Designing a minibinder against a Bacteroidota tissue inhibitor of metalloproteinase

The surface this binder covers is made mostly of loops, with exposed phenylalanines flanked by threonines, an aspartate and an asparagine. It belongs to a tissue inhibitor of metalloproteinase from Bacteroidota, and an 82-residue minibinder lies against it with two helices. All structures and outcomes here come from computation, and none from experiment.

The target sequence: MKTTITTLILLLTISIKSLACECPEYELKELDNESYEWSDLVVIGNVIKTGTNYQIEVTETLKGKIETEIIYGTITTEDGVFDGSSFFPDNKGEYLFYLKRTMKNEKAFYLYSQCLGTRPLNLESYPIPLRTDKSKPELIAETESWIDELRKRKK

The starting binder, our current lead: GLTPQEKLAEQLLRFMQGYFERMYPQLLAAKGKERKELKEQIIENLKEAIELARKNFPENPKRMARAEKMYQEDMEALKKVQ

Folding the sequences together gives this model.
Amino acid sequence: MKTTITTLILLLTISIKSLACECPEYELKELDNESYEWSDLVVIGNVIKTGTNYQIEVTETLKGKIETEIIYGTITTEDGVFDGSSFFPDNKGEYLFYLKRTMKNEKAFYLYSQCLGTRPLNLESYPIPLRTDKSKPELIAETESWIDELRKRKK
Amino acid sequence: GLTPQEKLAEQLLRFMQGYFERMYPQLLAAKGKERKELKEQIIENLKEAIELARKNFPENPKRMARAEKMYQEDMEALKKVQ
Repeated sequence: MKTTITTLILLLTISIKSLACECPEYELKELDNESYEWSDLVVIGNVIKTGTNYQIEVTETLKGKIETEIIYGTITTEDGVFDGSSFFPDNKGEYLFYLKRTMKNEKAFYLYSQCLGTRPLNLESYPIPLRTDKSKPELIAETESWIDELRKRKK
Repeated sequence: GLTPQEKLAEQLLRFMQGYFERMYPQLLAAKGKERKELKEQIIENLKEAIELARKNFPENPKRMARAEKMYQEDMEALKKVQ
């Protein structure tokens, strides 16, 4: 039990460093700008199912358009191969999503990159999922300000 | 260095390991119905991940053995959570 817990902590640290070495490093504002430009769709959405075929109930669209209130995530390419930069959300709840659209059998699916700015909006409850120099209070405040900016752009 | 296929296998192993490392403490902190639902969710997601590994890396038996061992250890730990 103790050995397993210690090993998990060390491996988590190693995993974070390994992923960070493959991702560009940005300041938070630059990260969000790059994420916005990369995305086909930027939404505030409620994750109602996690896993490799996660589901998002969209509550607000900040960039792009959706045809349905529920959209489907994926972590694989259209050939069904694991995309090494993609994740699924760990937890249900509301997120700021930066999504790329992909087609599988003529159906739209969406993926996000672990290297970009997708994050839960309940940051008080979860570890910071981003490579950022910001403290958690700073990240929360800047995320709120950024969402307000995106709302203005939409208008 | 590693071939592209070997890099993807390592990335998937790290993904599976990281997922469990992040979710197991949350499971232990959860209570009642929420714990039961989270446990079922984690089990389903790990099954999906190992199936993805089996599909994508059949030509890498040593890494598949590591994935299978990790999966079995994670499932055994989850069975102990009530």

How is binding affected by Gln26Glu, on the binder's first helix? Very negatively, the prediction says. Gln26 hydrogen-bonds to the target's Asn91, whereas the variant cannot be placed reliably on the target. Glutamate keeps the length but cannot donate a hydrogen bond, and its charge may be unwelcome near the target's Asp90.

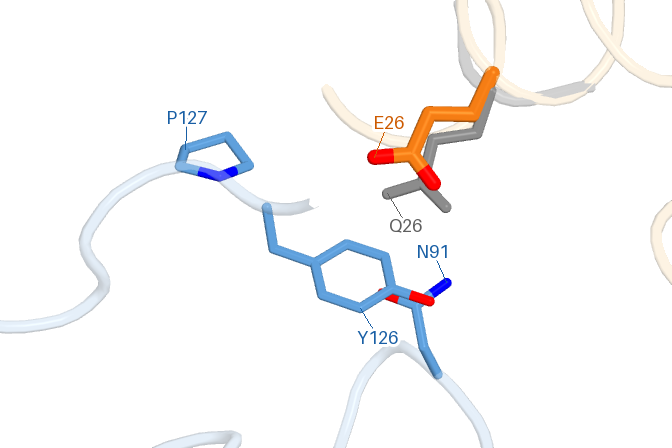
Gln26Glu, overlaid on the earlier pose near target Asn91, with the old side chain gray, the new one orange and target residues blue. Throughout, dashed lines are the polar contacts of just the one model drawn; some don't hold up in repeat predictions, and the text doesn't count them.

Would a Tyr19Trp variant bind more or less avidly than the current lead? Far less avidly, by prediction. Tyr19, on the first helix, rests against the target's Phe88 and Asp90. With tryptophan no dependable binding arrangement emerges, perhaps because the larger ring fits this spot poorly.

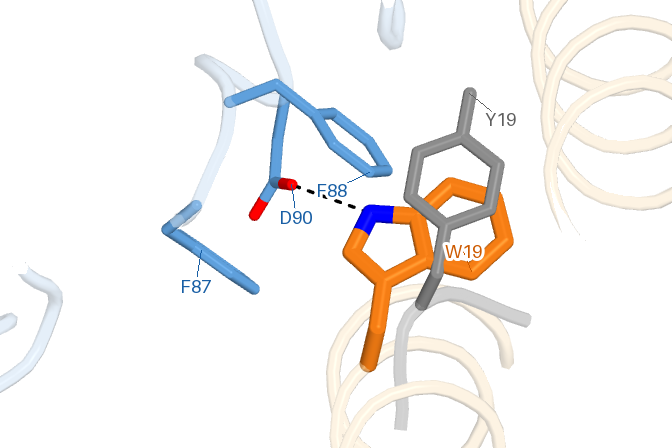
Tyr19Trp beside target Phe87, Phe88 and Asp90.

Should we prioritize Arg22Tyr when choosing binders to make? No, predicted binding falls steeply. Arg22, one turn further along, forms a salt bridge with the target's Asp90. Neutral tyrosine cannot supply that charge pairing, which may be why the variant finds no convincing position.

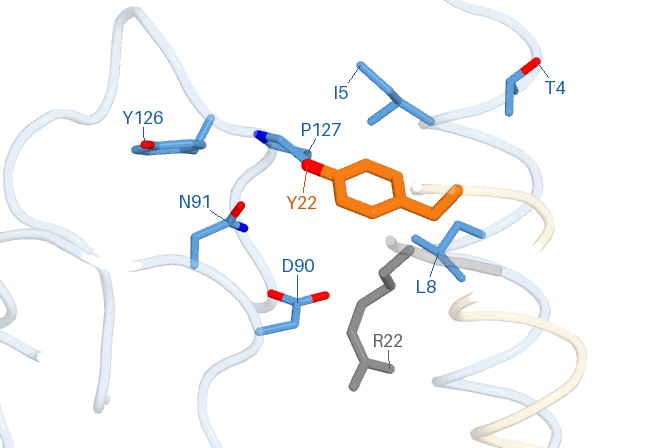
Arg22Tyr with target residues including Asp90, Asn91 and Tyr126.

What do Tyr19Val, Glu21Asp and Gln41Glu together do to binding? They weaken it greatly in the model, leaving the placement uncertain. Valine removes the ring that meets the target's Phe88 and Asp90. Glutamate charges a second-helix residue that touches and hydrogen-bonds to the target's Thr50. The binder's Glu21 has no lasting contact to lose, but this round cannot apportion blame.

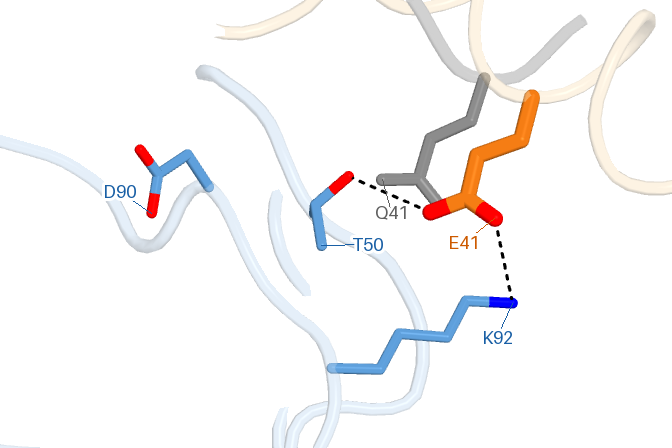
Gln41Glu near target Thr50, Asp90 and Lys92.

Does Tyr19Asn give a tighter or a looser binder? A much looser one is predicted, again without a trustworthy docked structure. Small, polar asparagine probably cannot cover the target's Phe88 and Asp90 as the tyrosine ring does.

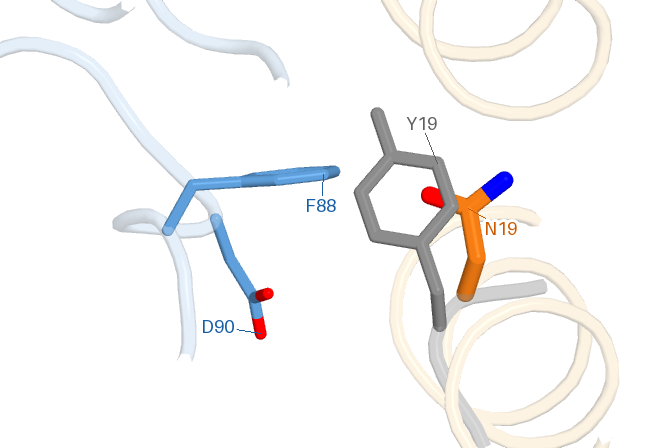
Tyr19Asn, overlaid on the earlier pose beside target Phe88 and Asp90.

Is Glu48Trp worth prioritizing? No, computed binding drops sharply. Glu48, on the second helix, hydrogen-bonds to both the side chain and the backbone of the target's Thr52. Tryptophan instead leans against the target's Thr52 and Ile75, the binder shifts, and its Asn45 loses a hydrogen bond to the target's Thr50. The added nonpolar contact seems a poor trade for those bonds.

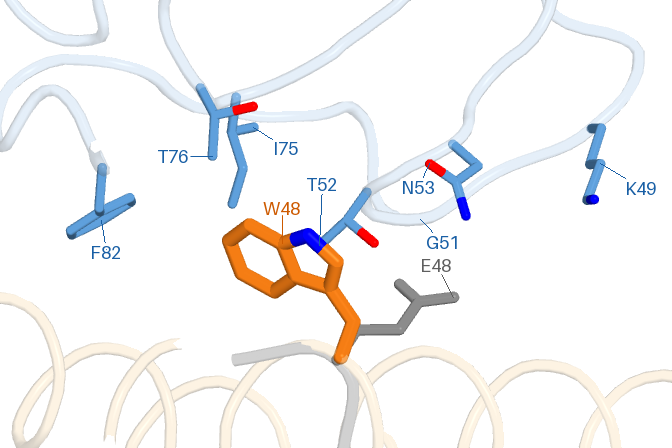
Glu48Trp among target residues including Thr52, Asn53 and Ile75.

How does binding respond to Phe15Met, Arg22Val and Glu48Trp combined? Very badly, by prediction, and the complex is no longer well defined. Phe15, on the first helix, lies against the target's Ile75, Phe82, Phe87 and Phe88. Its ring goes, along with the groups that bond to the target's Asp90 and Thr52. Since Glu48Trp fares badly alone, we learn little about methionine.

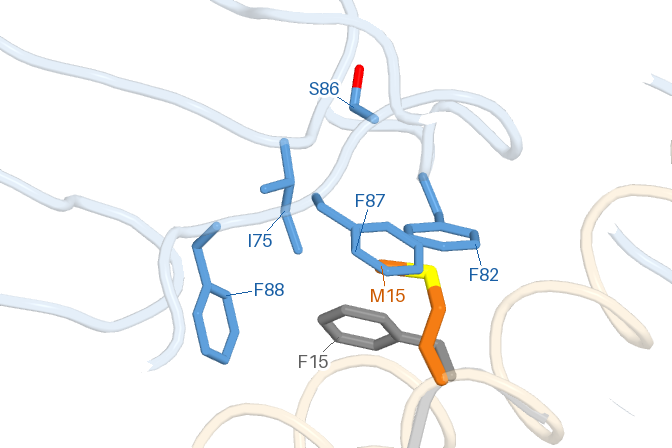
Phe15Met, overlaid on the earlier pose among target Ile75, Phe82, Phe87 and Phe88.

Should Gln26Asn bind more or less avidly than the current lead? Less avidly, the model says. The hydrogen bond to the target's Asn91 disappears, and no lasting contact replaces it. Asparagine keeps the amide but is one carbon shorter, so reach appears to matter here as well as chemistry.

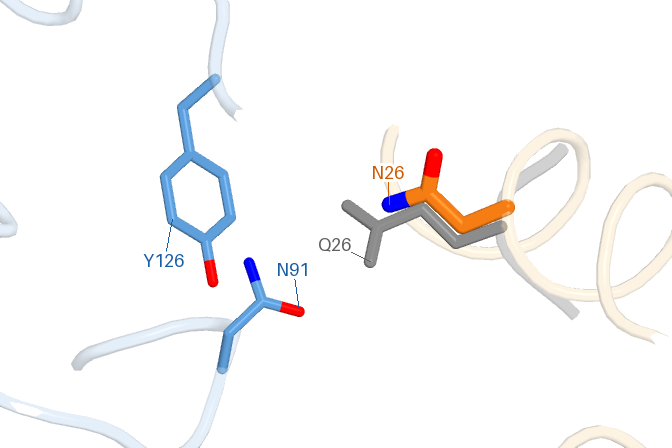
Gln26Asn near target Asn91 and Tyr126.

Would you put Glu48Lys on the list to make? Better not, since predicted binding falls a long way and no reliable placement is found. Lysine cannot accept hydrogen bonds from the target's Thr52 as glutamate can, and it may also be repelled by the target's nearby Lys49.

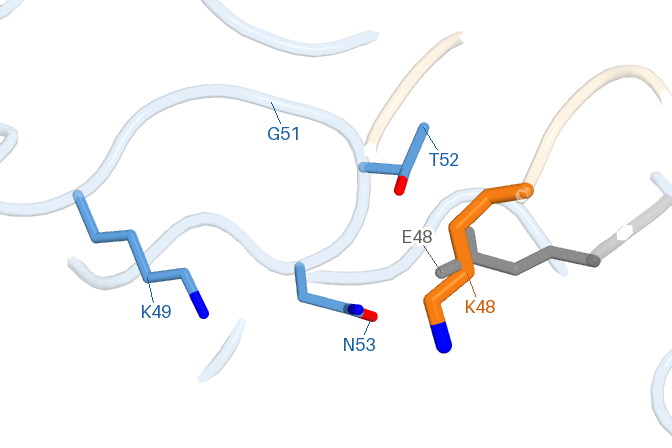
Glu48Lys beside target Lys49, Gly51, Thr52 and Asn53.

What effect does Met23Leu have on binding? A strongly negative one, as computed. Both side chains sit against the target's Asp90 from the first helix, and the binder's Glu48 even gains a hydrogen bond to the target's Asn53. The contacts do not explain this loss.

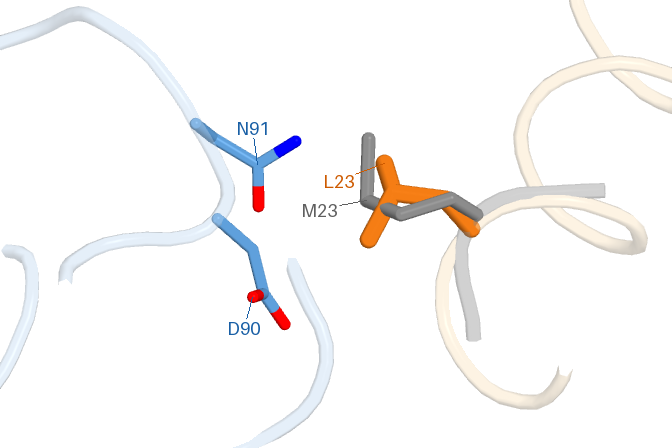
Met23Leu beside target Asp90 and Asn91.

Does Gln41Trp hold the target more or less firmly than the current lead? Far less firmly, we predict. Glutamine both touches and hydrogen-bonds to the target's Thr50, while the tryptophan variant has no credible bound position. A bulky, rigid ring probably cannot copy the slim amide's approach to this loop.

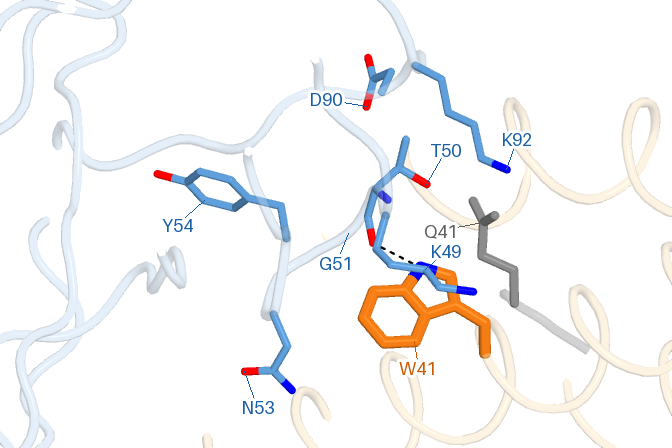
Gln41Trp among target residues including Lys49, Thr50 and Lys92.

Does the combination of Tyr19Phe, Glu48Gln and Asn56Tyr deserve priority? No, expected binding falls heavily and the docking becomes uncertain. The binder loses a hydroxyl at the ring that meets the target's Asp90, and a charge at the target's Thr52. It also gains bulk where Asn56, on the second helix, only grazes the target's Gly80, Val81 and Phe82. Any of these could be responsible.

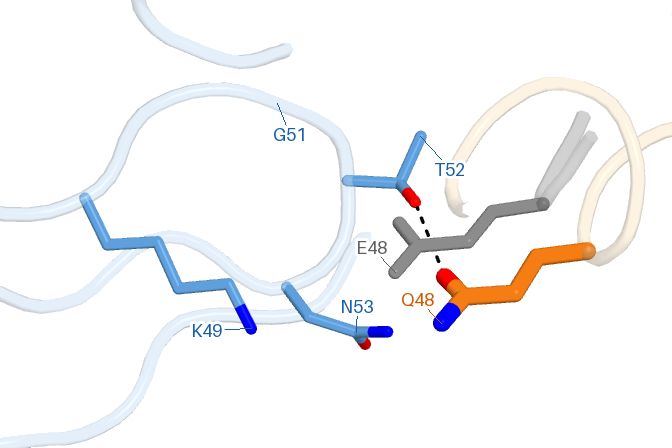
Glu48Gln beside target Lys49, Gly51, Thr52 and Asn53.

How is binding affected by Leu12Trp, Arg22Tyr and Glu48Asp? Very negatively in the prediction, with no settled complex. Tryptophan enlarges a first-helix residue resting on the target's Phe82, and aspartate shortens the reach toward the target's Thr52. Arg22Tyr, which removes the salt bridge, is already damaging alone, so the other two cannot be judged.

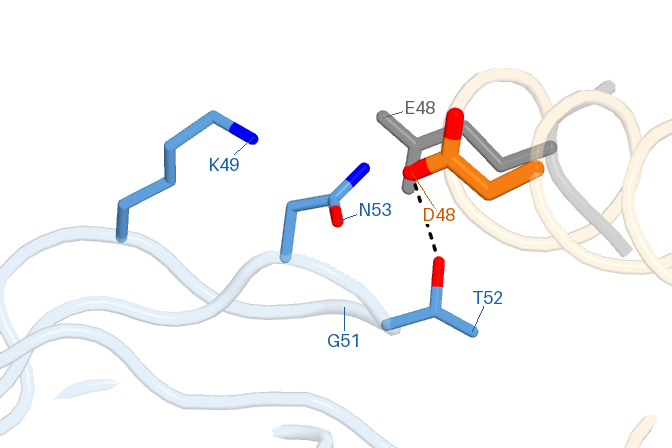
Glu48Asp beside target Lys49, Gly51, Thr52 and Asn53.

With Phe15Leu, Tyr19Trp and Glu21Asp, is binding stronger or weaker? Much weaker, by prediction. Leu15 keeps the three target phenylalanines but loses Ile75, Trp19 adds the target's Gly51, and Asp21 stays out of contact. The binder shifts, bringing its Met16 against the target's Thr52 and Phe88 and giving its Gln41 a bond to the Thr50 backbone.

In exchange, the binder's Met23, Gln26 and Asn45 lose their links to the target's Asp90, Asn91 and Thr50, respectively. Those losses seem to outweigh the gains, though no single edit can be blamed.

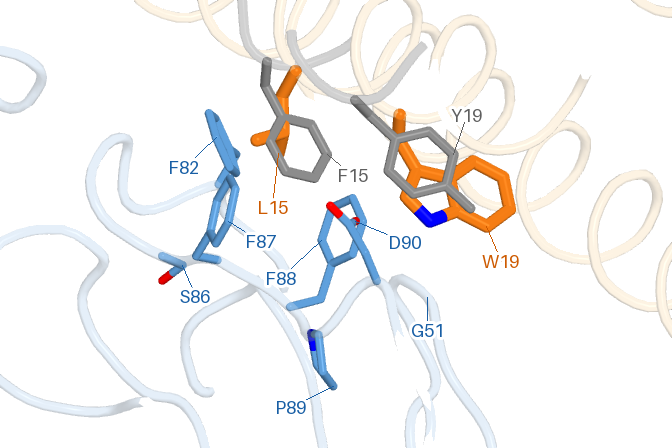
Phe15Leu and Tyr19Trp with target residues including Phe82, Phe87, Phe88 and Asp90.

Should we favor Asn45Thr? No, modelled binding declines steeply. Asn45, on the second helix, touches the target's Phe88 and hydrogen-bonds to its Thr50. Threonine keeps only the Phe88 contact, presumably because its hydroxyl cannot reach as far, and the binder's Phe15 also parts from the target's Ile75.

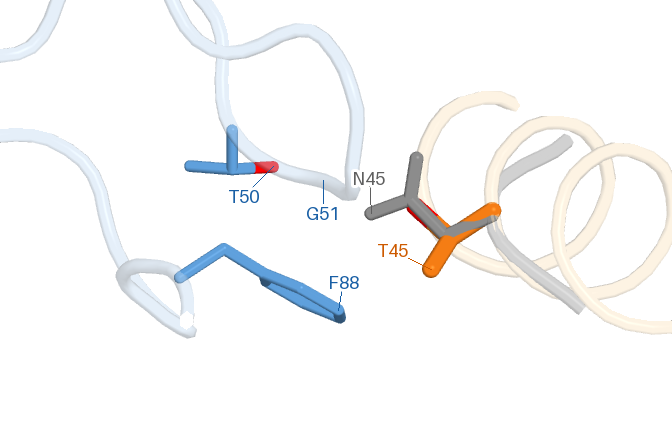
Asn45Thr near target Thr50, Gly51 and Phe88.

What does Asn56Gln do to binding? It improves it, by prediction. Where asparagine only brushes the target, glutamine settles against its Val81 and Phe82 and hydrogen-bonds to the Phe82 backbone. One extra carbon apparently brings the amide within reach. Although the binder's Phe15 loses touch with the target's Ile75 and Phe82, this variant becomes the current lead.

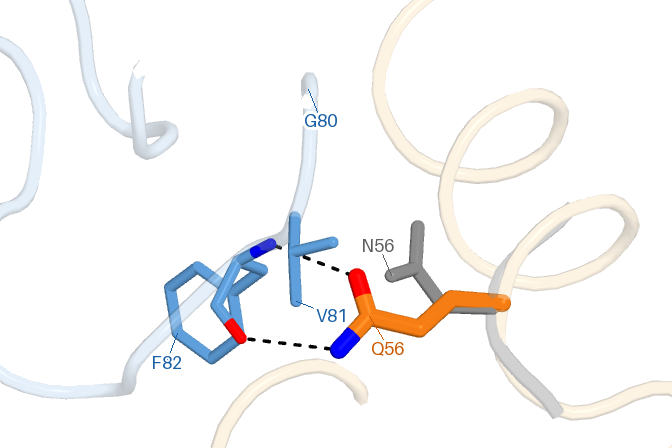
Asn56Gln beside target Gly80, Val81 and Phe82.

Would adding Lys7Arg make the current lead bind more or less avidly? About equally avidly, the model says. Neither side chain at this first-helix position holds a contact with the target, and the positive charge is preserved. The edit is not carried forward.

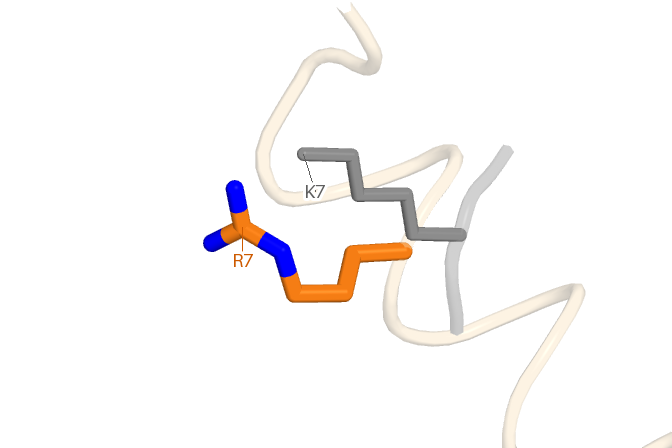
Lys7Arg, with no target residue near enough to draw.

Should Phe15Gln, Ala49Leu and Lys55Glu together be a priority? Yes, predicted binding rises. Gln15 gives up the target's Phe88, keeps Phe87 and gains a hydrogen bond to Gln114. On the second helix, Leu49 reaches the target's Phe87 and Phe88, which alanine does not, while position 55 stays out of contact. The binder's Tyr19 also gains the target's Phe87, and its Gln56 bonds to the target's Gly80 backbone.

Leucine may take over the covering of the aromatic rings while glutamine adds a polar anchor, but no variant separates their contributions. All three edits join Asn56Gln in the current lead.

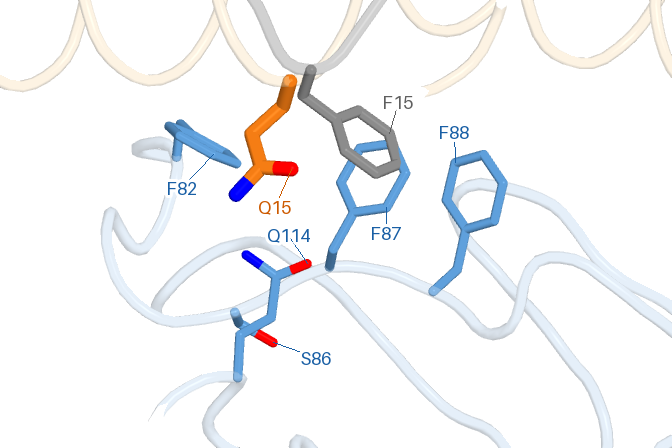
Phe15Gln among target residues including Phe87, Phe88 and Gln114.

How does binding fare with Leu8Pro? It suffers, according to the prediction. Leu8, on the first helix, skims the target's Val81, Phe82 and Gly84, while proline sits firmly against Phe82. The binder's Asn45 trades the target's Phe88 for Gly51, and its Glu48 gains bonds to the target's Lys49 and Asn53. However, the binder's Gln15 loses its bond to the target's Gln114, and its Tyr19 leaves the target's Phe87. Proline may distort the helix carrying both, and the current lead stands.

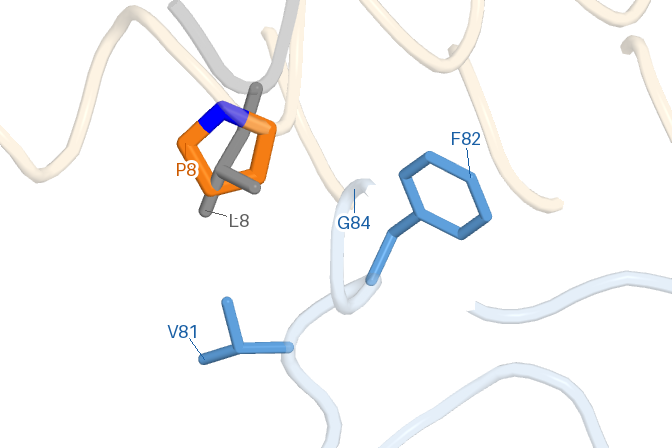
Leu8Pro near target Val81, Phe82 and Gly84.

The best design overall carries Phe15Gln, Ala49Leu, Lys55Glu and Asn56Gln. It is predicted to bind far better than the start, and its interface is modelled with confidence.

Its sequence: GLTPQEKLAEQLLRQMQGYFERMYPQLLAAKGKERKELKEQIIENLKELIELAREQFPENPKRMARAEKMYQEDMEALKKVQ

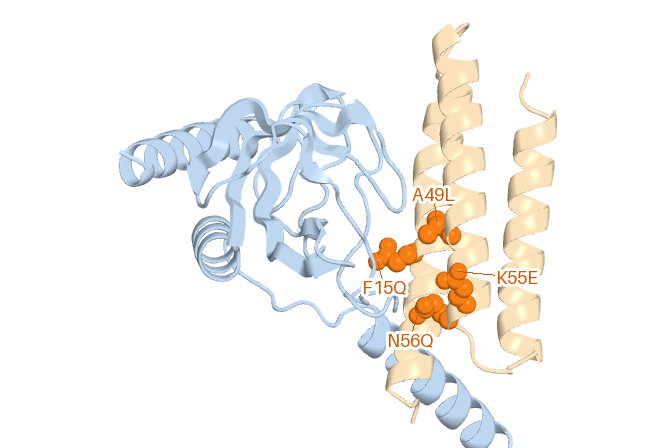
The final complex, with the target pale blue, the binder pale orange and the side chains changed from the start as orange spheres.

So what does this target want? The predictions favor nonpolar cover for its Phe82, Phe87 and Phe88, supplied by the binder's Leu12, Leu52, Leu49 and Tyr19. Around that core they favor polar side chains of the right length: Arg22 for the target's Asp90, Gln26 for its Asn91, Gln41 and Asn45 for its Thr50, Glu48 for its Thr52, and Gln56 for the backbone of its Gly80 and Phe82. Gln15 reaches the target's Gln114, though it is tested only alongside Leu49 and Glu55.

The predictions also favor keeping the binder's Tyr19 and Met23, where even similar replacements fare poorly. They argue against shortening its hydrogen-bonding side chains, changing the charge at positions 22, 26 or 48, placing tryptophan at 19, 41 or 48, and putting proline at 8. New contacts seem to pay only when the existing polar anchors survive.